The target is an ArsR family transcriptional regulator from Pseudomonas, with the sequence: MSTTTHKLAVPIQAHGDQLTELTLRRPTPQEIRNIKVFPYVLGEDNRPVAETEAASKYIAVCAGIPPSSVNQLDIFDLNTLVWMVIGFFLKPATKAPDSEAPSN

The starting design is an 82-residue minibinder, with the sequence: SPEFVQANEEMLELTKEFAQGWSLLKLIRFRRFIRQMRANYEAEAEAAGGPTEDDRAWLLFLAQTTAFLSALIERREAEEAQ

In silico complex, binder last:
Amino acid sequence: MSTTTHKLAVPIQAHGDQLTELTLRRPTPQEIRNIKVFPYVLGEDNRPVAETEAASKYIAVCAGIPPSSVNQLDIFDLNTLVWMVIGFFLKPATKAPDSEAPSN
Amino acid sequence: SPEFVQANEEMLELTKEFAQGWSLLKLIRFRRFIRQMRANYEAEAEAAGGPTEDDRAWLLFLAQTTAFLSALIERREAEEAQ
Repeated sequence: MSTTTHKLAVPIQAHGDQLTELTLRRPTPQEIRNIKVFPYVLGEDNRPVAETEAASKYIAVCAGIPPSSVNQLDIFDLNTLVWMVIGFFLKPATKAPDSEAPSN
Repeated sequence: SPEFVQANEEMLELTKEFAQGWSLLKLIRFRRFIRQMRANYEAEAEAAGGPTEDDRAWLLFLAQTTAFLSALIERREAEEAQ
């Protein structure tokens, strides 16, 4: 299972610890079924547009942090993480990702 | 890989579940989006020397999604014509 790490511009508190980075894994099918919606919708130009409420739920499960910790995220960090979770739905899982950079 | 194929099958089933509640317009937009993703991915695989086994599994998943959406769209259009 591939993961991606994001260094936070602003640290957050989770589980009694201060975190300076988050590591995200892909959501499981059961987690997707529980959230019930994709983290994006299609805009007028047929391009994905973030659905932020759903994307925040995916951030919590994919990073293994509570929703209250997601609410602490700086706007820059939140936007980055929102697009990371959307990417899990738009790109196939890759094997050993040592040679690939995150896409925007 | 069998794990990748299984994950794609699970995503297809989730998509079928979610799409039942989408409007006809949303279905048509989503099918166009999936068709565009498929075309882009085929071009990328060709540029990299041809599709790998995982590339073919992903392309199959996109084709299956398109086929499902087309069948659902046809059903909705027939119902609206009544």

The site spans helical, strand and loop regions of the target. In the binder's first helix, E10, L14, E17 and F18 cover target P29, I32, R33 and the loop from K36 to F38. The second helix lays F30 and F33 against target strand residue L42 and its neighbors, while binder F4, Y41 and W58 gather around target loop residue P92. All structures and binding effects described here are computed from modelled interfaces, and none is measured. Each step is compared with the parent, the best design up to that point.

The replacement F18A is computed to be strongly unfavorable. In the parent, this first-helix ring rests against target I32, K36, V37 and F38, whereas the alanine variant has no reliable pose. A methyl group probably leaves too much of that surface uncovered.

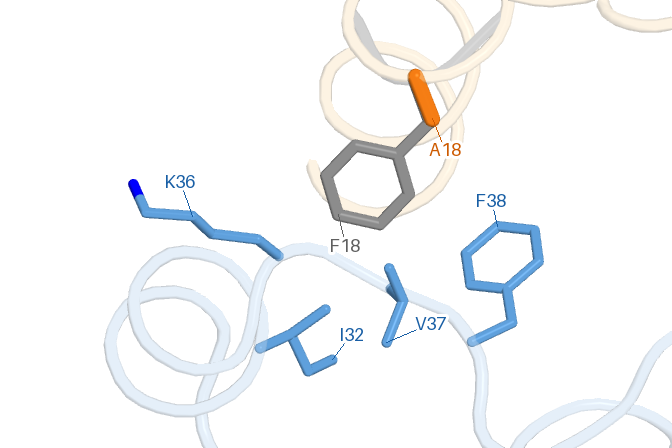
F18A, laid onto the parent's pose, with the old side chain in gray, the new one in orange and target I32, K36, V37 and F38 in blue. Each close-up shows one of several predicted models, with close polar atoms joined by dashes; only those that persist from model to model count as bonds in the text.

With E17Q, one position earlier, the design is predicted to bind worse. The glutamate forms a salt bridge with target R33, and the variant cannot be placed with confidence. Since glutamine is similar in size but neutral, the missing charge is the likely cause.

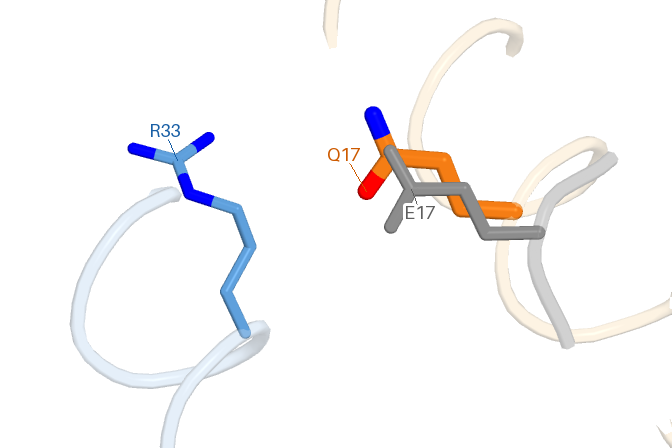
E17Q beside target R33.

F18Y is predicted to bind far worse. No dependable pose emerges, although the only addition is a hydroxyl. The surface formed by target I32 and K36 to F38 may lack room for that group, or a partner to offset the cost of burying it.

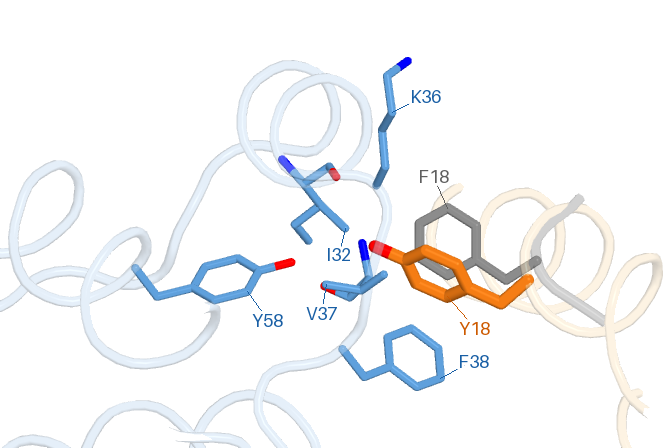
F18Y, laid onto the parent's pose, with target I32, K36, V37, F38 and Y58.

L14W, also in the first helix, is computed to be highly unfavorable. The leucine nestles among target P29, I32 and R33, and with tryptophan the binder's placement becomes uncertain. The indole is plausibly too large to fit between the two helices.

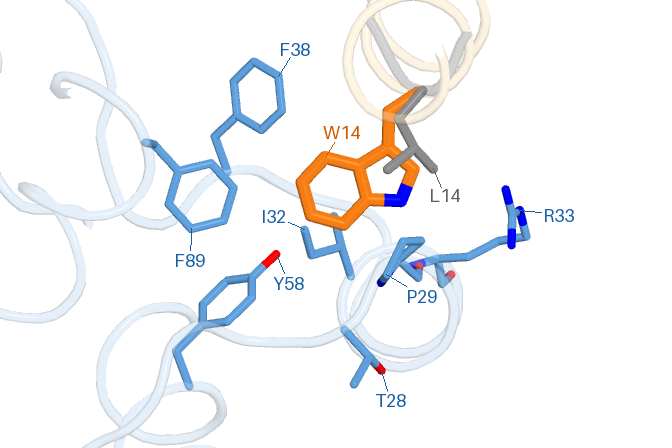
L14W, laid onto the parent's pose, with target T28, P29, I32, R33, F38, Y58 and F89.

Together, E10I and Y41F leave predicted binding about the same. Isoleucine touches target P29 as glutamate does. In the second helix, F41 keeps the contact with target P92 and adds K95, which also gains a salt bridge to binder D55. These additions bring no net benefit, though the two replacements could offset each other, and neither is kept.

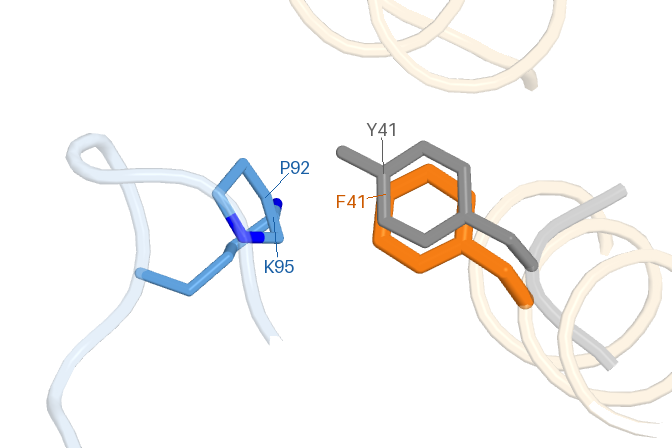
Y41F with target P92 and K95.

The second-helix replacement R32N is computed to be favorable, and the variant becomes the parent. Both arginine and asparagine only graze target N46, so the contacts do not explain the gain.

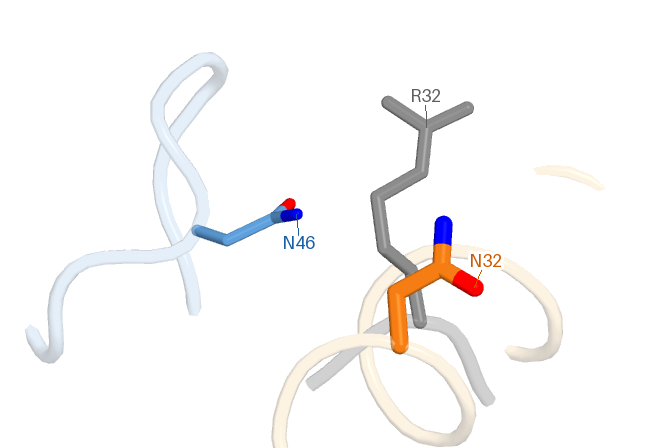
R32N near target N46.

A step combining Y41I and D54Q is predicted to bind far worse. Isoleucine loses the tyrosine's hold on target P92. In the third helix, Q54 keeps the aspartate's contact with target T94, adds a hydrogen bond to it and reaches P92. Elsewhere, binder F4 parts from target P92, and binder M11 from target F38. Losing an aromatic ring against proline may outweigh the new hydrogen bond, but the effects of the two replacements cannot be separated.

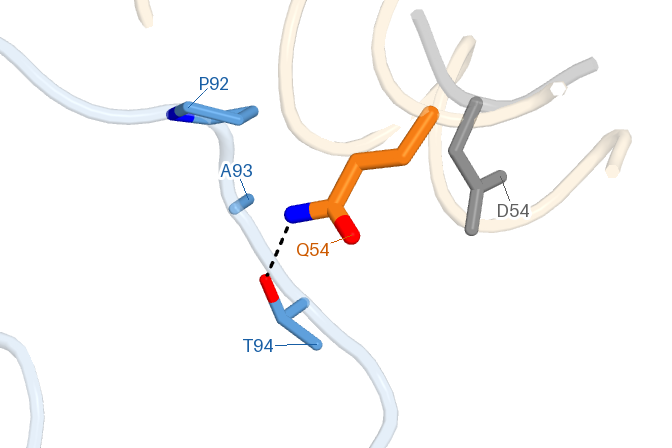
D54Q, with the parent laid onto the new pose, beside target P92, A93 and T94.

The pair F4I and F30H is predicted to bind better, and both are carried forward. In the first helix, I4 touches target A93 and T94, where phenylalanine touches P92 and T94. In the second, H30 retains the contacts with target F38, Y40 and L42 and adds a hydrogen bond to Y40. Binder W58 also gains target L90, while binder M11 loses target F38. A ring that both packs and hydrogen-bonds may suit this strand, although neither replacement can be credited alone.

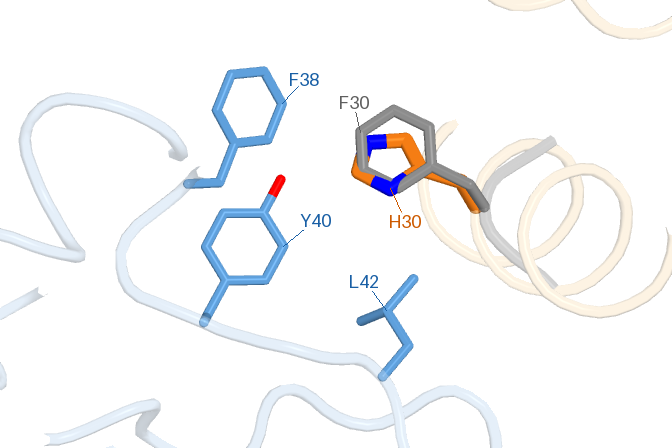
F30H with target F38, Y40 and L42.

N32H is computed to be strongly unfavorable. Where asparagine only brushes target N46, histidine lies against it and forms a hydrogen bond, while binder I4 loses target T94. The closer contact might shift the binder at a cost elsewhere, but the contacts hardly account for so large a decline.

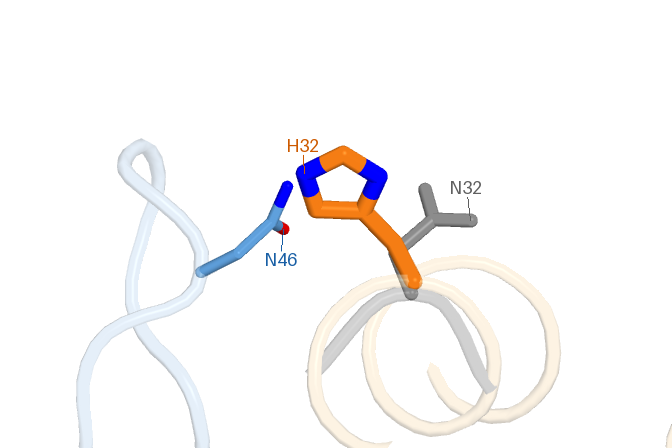
N32H beside target N46.

With L14Y, the design is predicted to bind far worse. The leucine's fit among target P29, I32 and R33 gives way to an unreliable pose. As with tryptophan, a bulky aromatic side chain appears not to fit here.

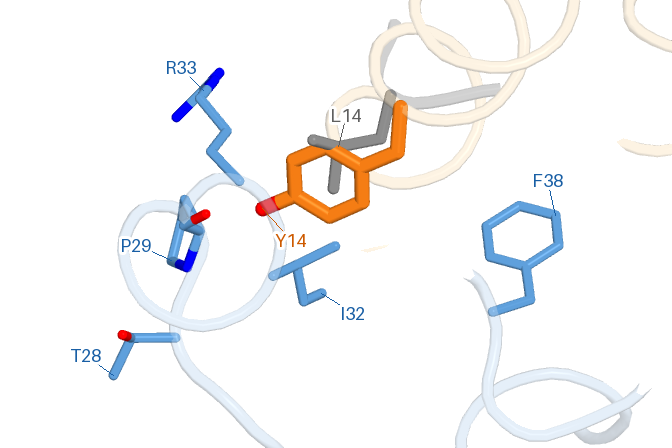
L14Y with target T28, P29, I32, R33 and F38.

The computed effect of F18M is highly unfavorable. Methionine still meets target V37 and F38 but misses I32 and K36. Binder E10, H30 and W58 also lose target P29, F38 and L90, respectively, which suggests that the phenyl ring helps to seat all three helices.

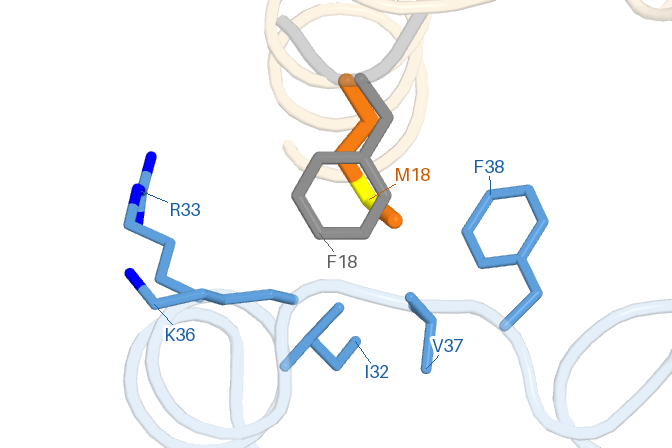
F18M with target I32, R33, K36, V37 and F38.

In the third helix, T65I is computed to be unfavorable. Neither side chain makes lasting contact with the target, yet binder R29 gains a hydrogen bond to the backbone of target G43, and binder H30 loses target F38. The effect is presumably indirect, perhaps through the packing of the binder's own helices.

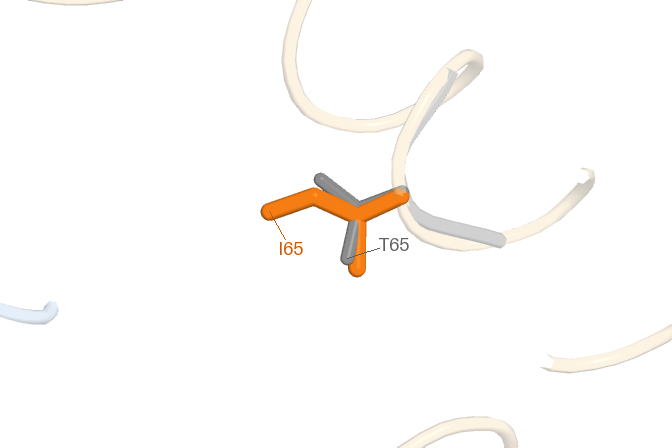
T65I, with no target residue close enough to be drawn.

The L14M variant is predicted to bind far worse. Methionine touches target P29, I32 and R33 just as leucine does, so the contacts offer no explanation. Taken with the tryptophan and tyrosine results, this suggests a need for leucine's compact, branched shape.

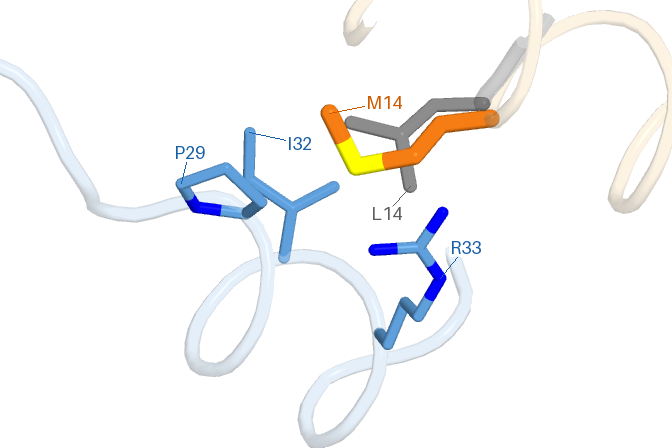
L14M with target P29, I32 and R33.

E3V, near the start of the first helix, is computed to be neutral and is not retained. Glutamate makes only glancing contact with target M1, and valine has no consistent partner, as might be expected at the fringe of the interface.

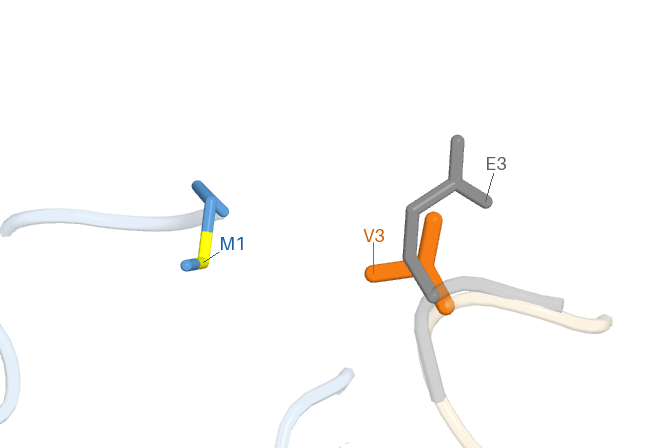
E3V near target M1.

With E10D, the design is predicted to bind better and becomes the parent. Aspartate rests on target P29 as glutamate does, keeping the charge on a side chain one methylene shorter. It may sit more easily at this edge of the site, but the unchanged contact leaves the reason open.

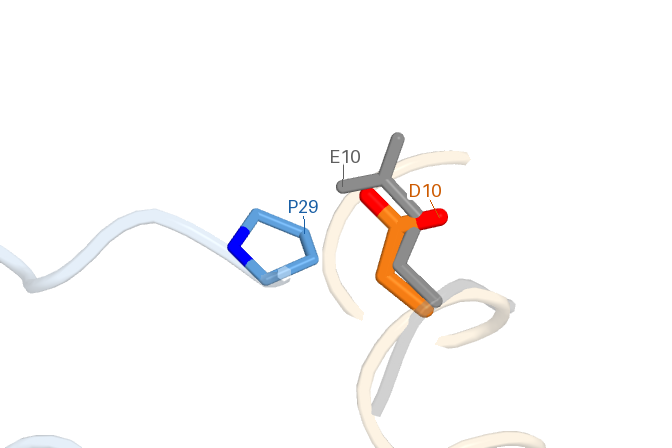
E10D beside target P29.

Combining E17Q and F18M is computed to be strongly unfavorable. The parent's salt bridge to target R33 and its packing against target I32 and K36 to F38 give way to a complex with no trustworthy pose. This agrees with the unfavorable prediction for each replacement alone in earlier parents.

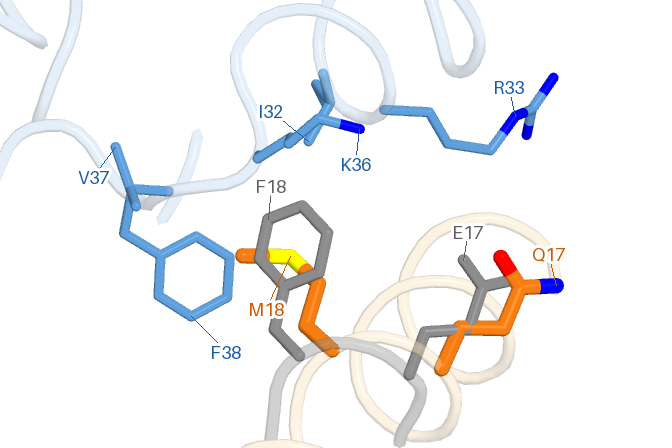
F18M and E17Q with target I32, R33, K36, V37 and F38.

The best design overall carries F4I, E10D, F30H and R32N, has a confidently modelled interface, and is predicted to bind far better than the start. Its sequence is: SPEIVQANEDMLELTKEFAQGWSLLKLIRHRNFIRQMRANYEAEAEAAGGPTEDDRAWLLFLAQTTAFLSALIERREAEEAQ

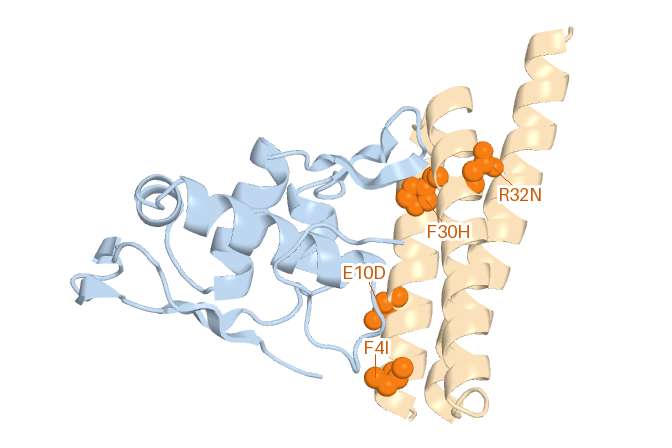
The whole final complex, with the target in pale blue, the binder in pale orange and the side chains that differ from the start as orange spheres.

Against this target, the predictions favor a first helix built around three binder residues: a branched L14 among target P29, I32 and R33, an acidic E17 paired with target R33, and the plain phenyl ring of F18 against target I32 and K36 to F38. Beside them, aspartate is preferred to glutamate at binder position 10, and binder M11 and W22 cover target F89 and F38.

In the second helix, the favored design sets H30 against target F38, Y40 and L42, with a hydrogen bond to Y40, although its benefit is seen only together with binder I4. Binder R29 hydrogen-bonds to the backbone of target L42, binder F33 and M37 supply hydrophobic packing around target L90, and the smaller asparagine is preferred to arginine or histidine at binder position 32. The aromatic binder residues Y41 and W58 meet target P92, and the paired replacements tentatively support keeping a ring at position 41.

The predictions argue against aromatic residues or methionine at binder position 14, loss of the charge at 17, alanine, methionine or tyrosine at 18, and isoleucine at 65. They also caution against judging a variant by its added hydrogen bonds or salt bridges, since several variants gain one and are predicted to bind no better, or far worse.